The target was an HD/PDEase domain-containing protein from Listeriaceae.

Target sequence: MDNQMLDKAKVYIQKKFADEKTGHDWYHIDRVYKMAVFLQSKEGGNLMLIKMAALFHDFADSKLNSDPTQAGQVMEDWFRSHGLTEDEVQNISSIIENVSFSHGKSKQAKLDVESKIVQDADRLDAIGAIGIARCFTYGGVKGRYIYNLKNMEGSSIQHFYDKLLLIKDKIQTDTARPIAHTRHEALVSFLNTLENECNIQF

Starting nanobody, numbered sequentially along the chain: QVQLQESGGGLVQPGGSLRLSCIASGRTDLIAVMGWFRQVPGKERTFVSGIKWEGDRTYYVNSVKGRFTISRDRAKNTVYLQMNSLKPEDTAVYYCAARLVLRPQIYWGQGTQVTVSS

Co-folded model of the target and the binder:
């Protein structure tokens, strides 16, 4: 893997996500990529594996694909057609699987440092100010209420309780933990402000 | 994921006073409202008093206004109910209650008995 192949990967991913409006766009991938590179600079690990896994981490996501298994095969075929060895293909695909399972289905015993880095970079983008914006953007696409005290399952506020408020406790790298705590406080501050604006008793 | 522990119940004569306390633990950073409900055997729990965790708003059922005062100490994650001029009809199990931000689920304490009798 070299910088020329990496540039081709960036162009490919930019084109694939050009019209995505669910909060899983190129700018999400770009933030995850940049965060993963920063985390690698402090935590170590194979930088080119981390870069490639960050760029492709949403490629086969079930929220974005009707056939995630086929999307995963298309991704691996792209790697092979650009000269990646079978070991490189499997290493990148393994990291991406670990990131995908972090969305609530992961049963990994131990993760390598590359998987921890990409997973933490993706988790950080789900919280803080950008995470709040992404939550309501996705909720709007799915027809969710902002909040609904009689139908919490149909609301974006339920997603805060189901996932976002739990993320700081799932962070794996020492470097990401203080960042996650700051972004978590943004979630709490937003929720408390919204509660006051809604003026709800019991 | 909020745990509530009441204290301060007991037996008192009509006209007397009691002070209830409730300490919250767990996810206390998202408490929106704390307060008190009461239950007489064979009936549903009914609202007594509540306090917004942020700000200064307090709420009372009409039957306790002027007799009960709710307050809180946010540093101790504690809510208090000062009950004055107690009447036999105030006899009940008093439950501490908490609600999290924008979530309807109420978390309950174990209850503390208040008995007002001569």
């Amino acid at each position: 893997m070299d910088n020329q192949m990496l540039d081709k990967a960036k162009v490919y991913i930019q084109k694939k996500f050009a019209d995505e409006k669910t909060g899983h766009d190129w700018y999400h991938i770009d933030r995850v990529y940049k965060m993963a590179v920063f985390l690698q600079s402090k935590e170590g690990g194979n930088l080119m594996l981390i870069k490639m896994a960050a760029l492709f981490h949403d490629f086969a996501d079930s929220k974005l694909n009707s056939d995630p298994t086929q999307a995963g095969q298309v991704m691996e075929d792209w790697f092979r057609s650009h000269g990646l060895t079978e070991d490189e293909v499997q290493n990148i695909s393994s990291i991406i699987e670990n990131v995908s399972f972090s969305h609530g289905k992961s049963k990994q015993a131990k993760l390598d440092v590359e998987s921890k880095i990409v997973q933490d970079a993706d988790r950080l983008d789900a919280i803080g100010a950008i995470g709040i914006a992404r939550c309501f953007t996705y909720g709007g696409v799915k027809g969710r209420y902002i909040y609904n005290l009689k139908n919490m399952e149909g609301s974006s506020i339920q997603h805060f309780y189901d996932k976002l408020l739990l993320i700081k406790d799932k962070i794996q790298t020492d470097t990401a933990r203080p960042i996650a705590h700051t972004r978590h406080e943004a979630l709490v501050s937003f929720l408390n402000t919204l509660e006051n604006e809604c003026n709800i008793q019991f | 994921q909020v745990q509530l522990q009441e204290s301060g119940g007991g037996l008192v004569q009509p006209g007397g006073s009691l002070r209830l306390s409730c300490i919250a633990s767990g996810r206390t950073d998202l408490i929106a409202v704390m307060g008190w409900f009461r239950q007489v055997p064979g009936k549903e729990r009914t609202f007594v008093s509540g306090i917004k965790w942020e700000g200064d708003r307090t709420y009372y059922v009409n039957s306790v206004k002027g007799r009960f005062t709710i307050s809180r100490d946010r540093a101790k994650n504690t809510v208090y109910l000062q009950m004055n001029s107690l009447k036999p009809e105030d006899t009940a199990v008093y439950y501490c209650a908490a609600r999290l931000v924008l979530r309807p689920q109420i978390y309950w304490g174990q209850g503390t008995q208040v008995t007002v009798s001569s």

All structures and binding outcomes here were computed, and none was checked by experiment.

## Variant 1: V33F

Binder V33, in CDR1, rested against target F202. V33F made no appreciable difference to predicted binding, so the starting design remained the reference. The ring also reached target I200 and Q201, but binder K52 lost its bonds to target E195 and I200, perhaps cancelling any gain.

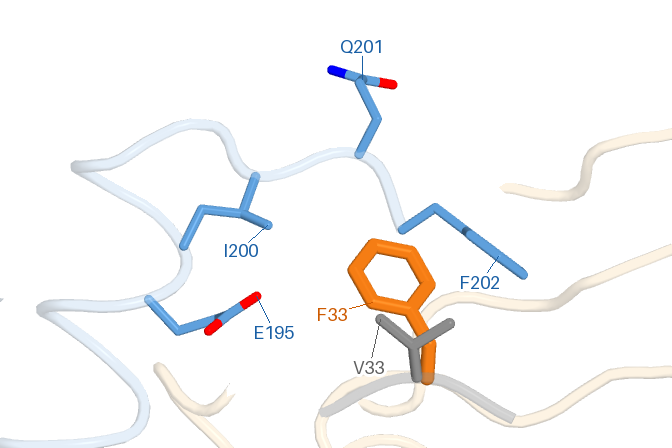
V33F beside target E195, I200, Q201 and F202, with the old side chain gray, the new one orange and target residues blue. The close-ups each come from a single predicted structure, whose polar contacts are dashed; some don't hold up in repeat predictions, and the text doesn't count them.

## Variant 2: L30Y and P104V

L30 in CDR1 touched target Y161, L165, V188 and L191; P104 in CDR3 touched target L149 and M152. The variant was predicted to engage the target far less strongly than the reference. Y30 hydrogen-bonded to target H184 but left L191, while V104 lost target M152. Either replacement could have been responsible.

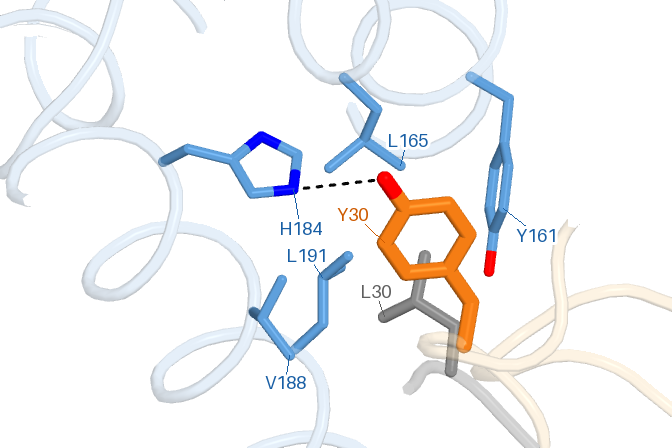
L30Y among target Y161, L165, H184, V188 and L191.

## Variant 3: R27L

R27 in CDR1 only grazed target L165 and L166. Carrying R27L, the binder was essentially unchanged in predicted binding. The leucine found no lasting contact, suggesting that this position contributed little.

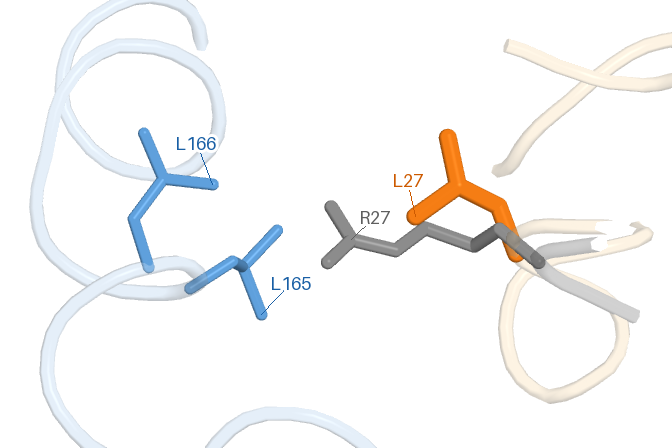
R27L near target L165 and L166.

## Variant 4: L30G

This replacement removed the binder side chain lying against target Y161, L165, V188 and L191. Modelled binding was worse. Glycine only skimmed that helical patch, and the lost hydrophobic packing probably outweighed a new hydrogen bond from binder D29 to target H184.

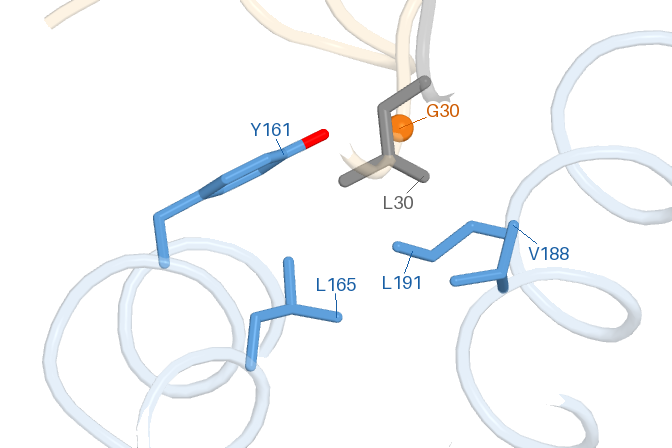
L30G facing target Y161, L165, V188 and L191.

## Variant 5: D29N and R99N

D29 in CDR1 brushed target H184, V188 and N192. R99 in CDR3 formed a salt bridge with target E195, hydrogen-bonded to the I200 and Q201 backbone, and leaned on I200 and F202. This binder was a far weaker predicted hit than the reference. It could not be placed reliably, so loss of the arginine's charge and reach was only a plausible cause.

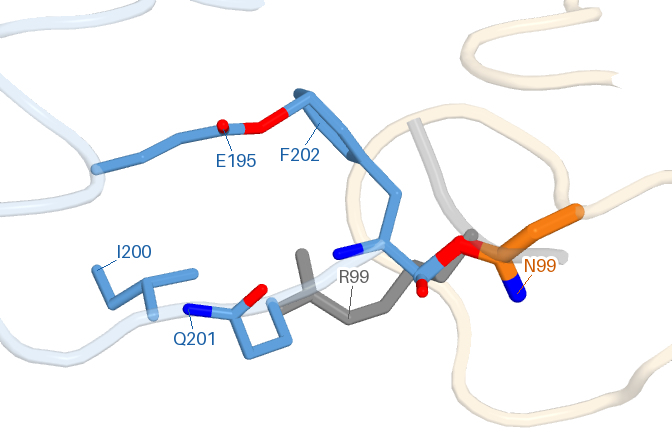
R99N with target E195, I200, Q201 and F202.

## Variant 6: R27L and I106M

Binder R27 lay at the fringe of target L165 and L166, and I106 in CDR3 touched target F202. The predicted complex was about as tight as the reference. L27 again made no steady contact, while M106 still met F202, apparently an adequate hydrophobic substitute.

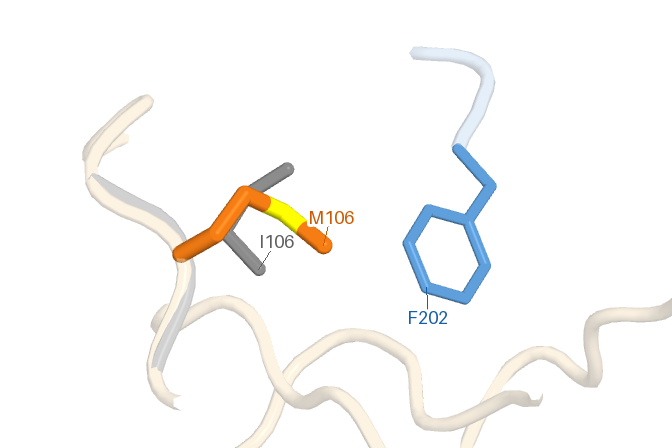
I106M beside target F202.

## Variant 7: R27F and P104F

Phenylalanine replaced both the binder's peripheral R27 and P104, which sat against target L149 and M152. The pair made predicted binding worse. F27 stayed unengaged; F104 kept the proline's partners and added target K150. However, binder K52 lost its salt bridge to target E195 and binder I106 left target F202, possibly explaining the decline.

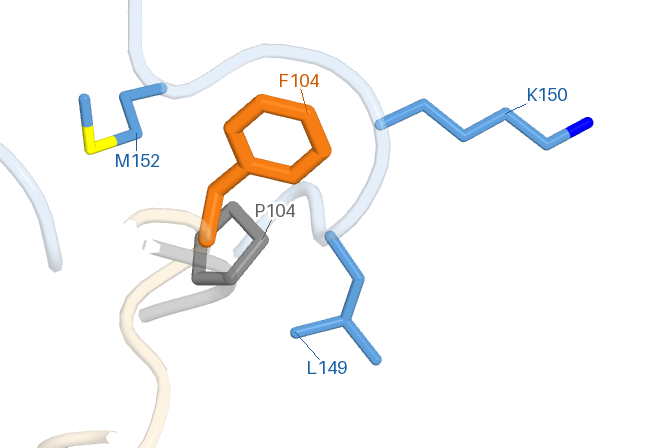
P104F against target L149, K150 and M152.

## Variant 8: V33D and P104L

Binder V33 contacted target F202, and binder P104 contacted target L149 and M152. In the model, this variant engaged the target about as strongly as the reference. D33 still met F202, while L104 kept only L149. Neither the proline nor its M152 contact therefore appeared essential.

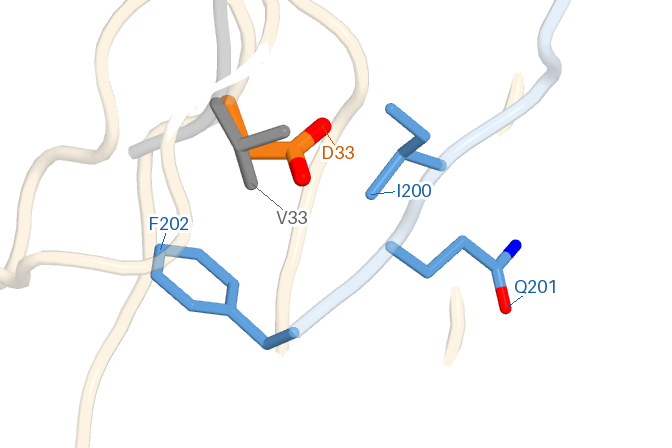
V33D near target I200, Q201 and F202.

## Variant 9: G50M and R99I

G50 in CDR2 scarcely reached target F202, while binder R99 bonded to target E195 and the I200 and Q201 backbone. Carrying both replacements, the binder was impaired in predicted binding. M50 and I99 both touched F202, but framework residues F37 and F47 lost it. Nonpolar contact apparently could not make up for the arginine's polar bonds.

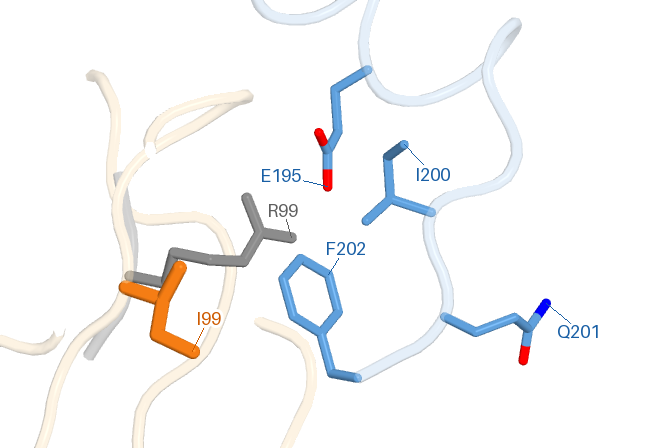
R99I with target E195, I200, Q201 and F202.

## Variant 10: K52W and R99L

Binder K52, in CDR2, and R99 each paired with target E195 and hydrogen-bonded to the I200 backbone. Computed binding was far worse. No dependable arrangement of the complex emerged, but removing both positive charges beside E195 was a likely cause.

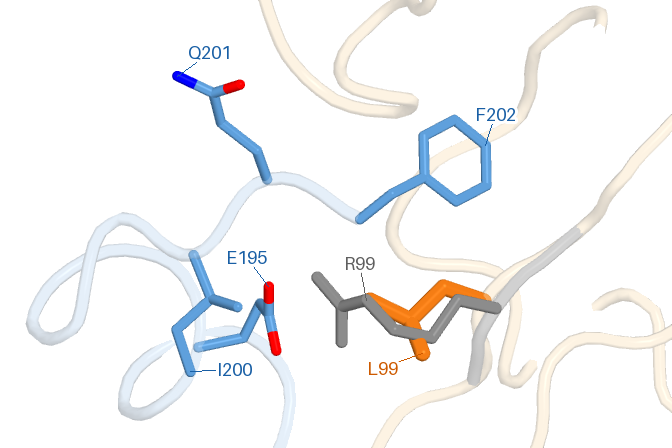
R99L, overlaid on the earlier design's pose, with target E195, I200, Q201 and F202.

## Variant 11: D56G and L102M

D56 in CDR2 had no stable contact. L102 in CDR3 nestled among target Y147, I157, L194, E195 and C198. The variant was a stronger predicted hit and became the reference. M102 traded target I157 for I200 and kept the backbone hydrogen bond to E195, although binder R57 lost its bond to target N199. Flexible methionine may have fitted better, but G56, still without contacts, could have helped indirectly.

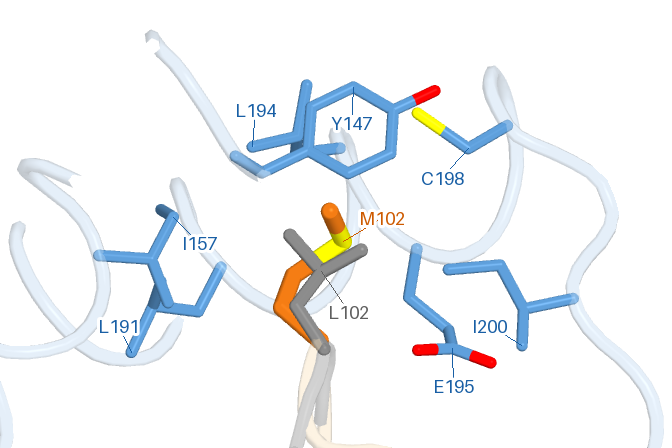
L102M among target Y147, I157, L194, E195, C198 and I200.

## Variant 12: R57N and R99H

R57 in CDR2 now had no steady partner, while binder R99 still held target E195, I200 and Q201. The complex was predicted to be far looser than the reference. N57 stayed unengaged. H99 hydrogen-bonded to E195 and touched target F202, but lacked the salt bridge and backbone bonds, probably because histidine is shorter and mostly neutral.

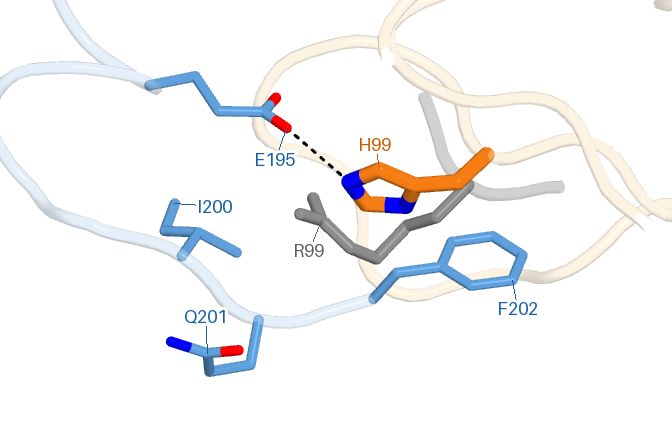
R99H with target E195, I200, Q201 and F202.

## Variant 13: V33A and R99S

Smaller residues replaced binder V33, beside target F202, and binder R99, bonded to target E195, I200 and Q201. Together they worsened predicted binding. Both new residues touched F202, but serine seemed unable to reproduce the arginine's polar network.

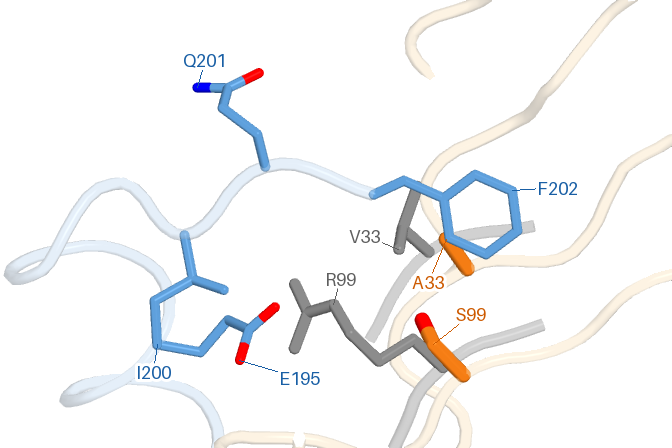
R99S and V33A with target E195, I200, Q201 and F202.

## Variant 14: V101L

V101 in CDR3 lay against target L191, N192 and E195, with its backbone hydrogen-bonded to target Y161. The variant was predicted to engage the target more strongly and became the reference. Leucine kept the same partners, so the contacts did not explain the gain; its extra carbon may have filled the space more snugly.

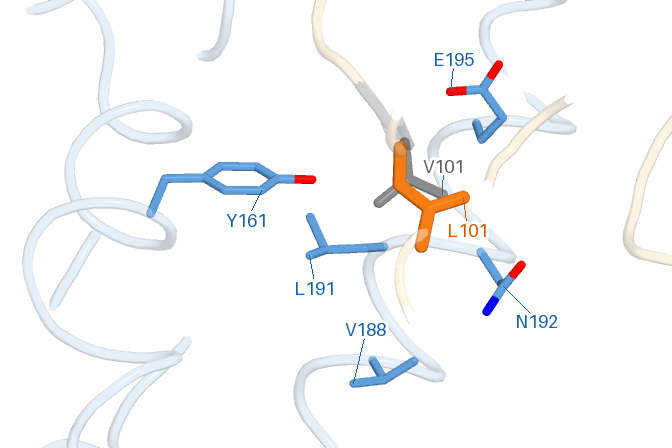
V101L among target Y161, V188, L191, N192 and E195.

## Variant 15: E54I

E54 in CDR2 made only glancing contact with target N192. Carrying E54I, the binder was about unchanged in expected binding, and the replacement was dropped. Isoleucine was equally marginal, suggesting that charge mattered little here.

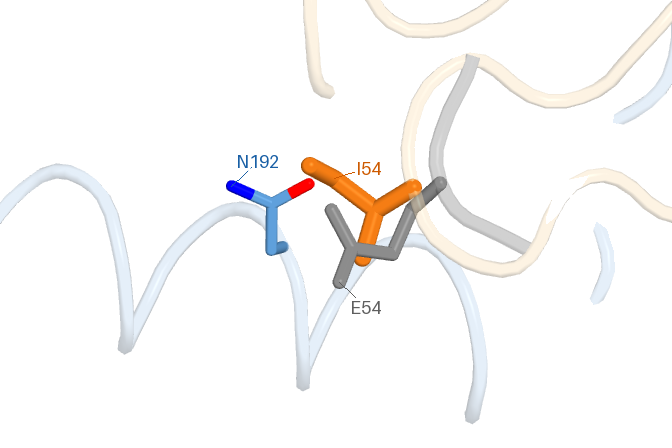
E54I near target N192.

## Variant 16: K52R and Q105E

In the current reference, binder K52 hydrogen-bonded to the target I200 backbone but no longer paired with E195. Q105 in CDR3 had no lasting contact. Predicted binding was better, and this variant became the reference. R52 kept the backbone bond and restored the salt bridge, while binder R103 gained contact with target M152 and a hydrogen bond to Q158. Arginine's reach plausibly helped, although an indirect effect of the unengaged E105 was not excluded.

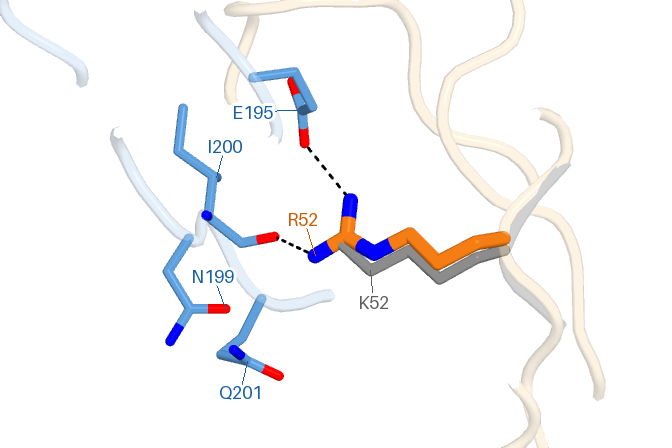
K52R with target E195, N199, I200 and Q201.

## Variant 17: M34V and R99Y

M34 in CDR1 lightly brushed target F202, and binder R99 retained its bonds to target E195, I200 and Q201. This binder was a far weaker predicted hit than the reference. V34 made no steady contact and Y99 met only F202, again implicating loss of the arginine's polar bonds.

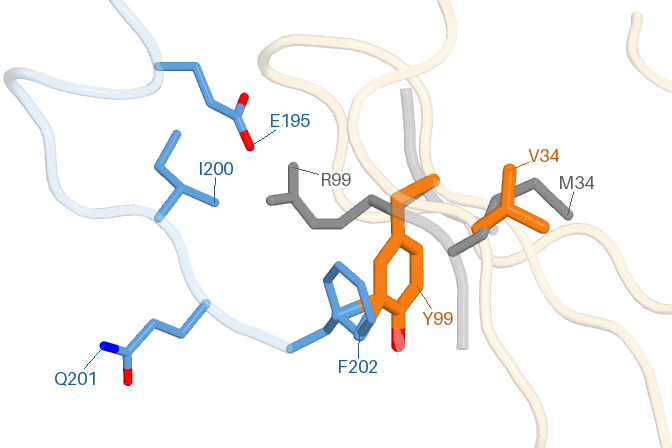
R99Y and M34V with target E195, I200, Q201 and F202.

## What the predictions favored

The best design was variant 16, carrying K52R, D56G, V101L, L102M and Q105E. Its interface was modelled with confidence, and its predicted binding was far better than that of the starting nanobody.

Final sequence: QVQLQESGGGLVQPGGSLRLSCIASGRTDLIAVMGWFRQVPGKERTFVSGIRWEGGRTYYVNSVKGRFTISRDRAKNTVYLQMNSLKPEDTAVYYCAARLLMRPEIYWGQGTQVTVSS

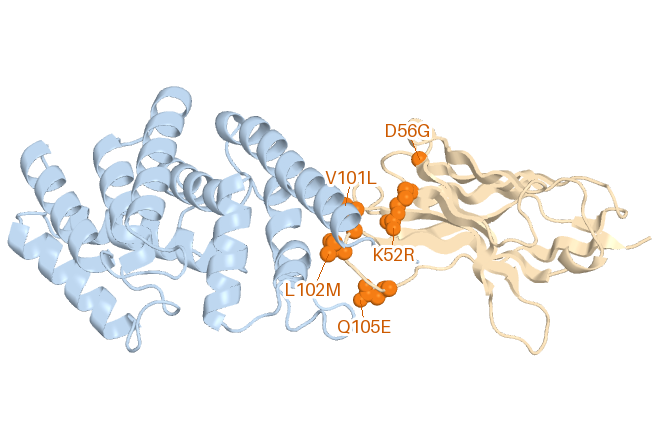
The final complex, with the target pale blue, the binder pale orange and side chains that differ from the start as orange spheres.

The predictions favored long, positively charged side chains at binder positions 52 and 99, linking target E195 to the nearby loop backbone. Every variant lacking R99 fared worse or far worse, although each also carried another replacement.

They also favored flexible hydrophobic residues against the target's helices: binder L30 on Y161 and L165, binder L101 on L191, and binder M102 beside L194 and C198. Only V101L was isolated as an improvement. Target F202 was surrounded by binder V33, F37, F47, A97 and I106, with some latitude at positions 33 and 106.

The changes to avoid were replacing R99, even with residues that touched target F202, and stripping the side chain from binder L30. Hydrophobic replacements at the peripheral binder positions 27 and 54 brought no predicted benefit.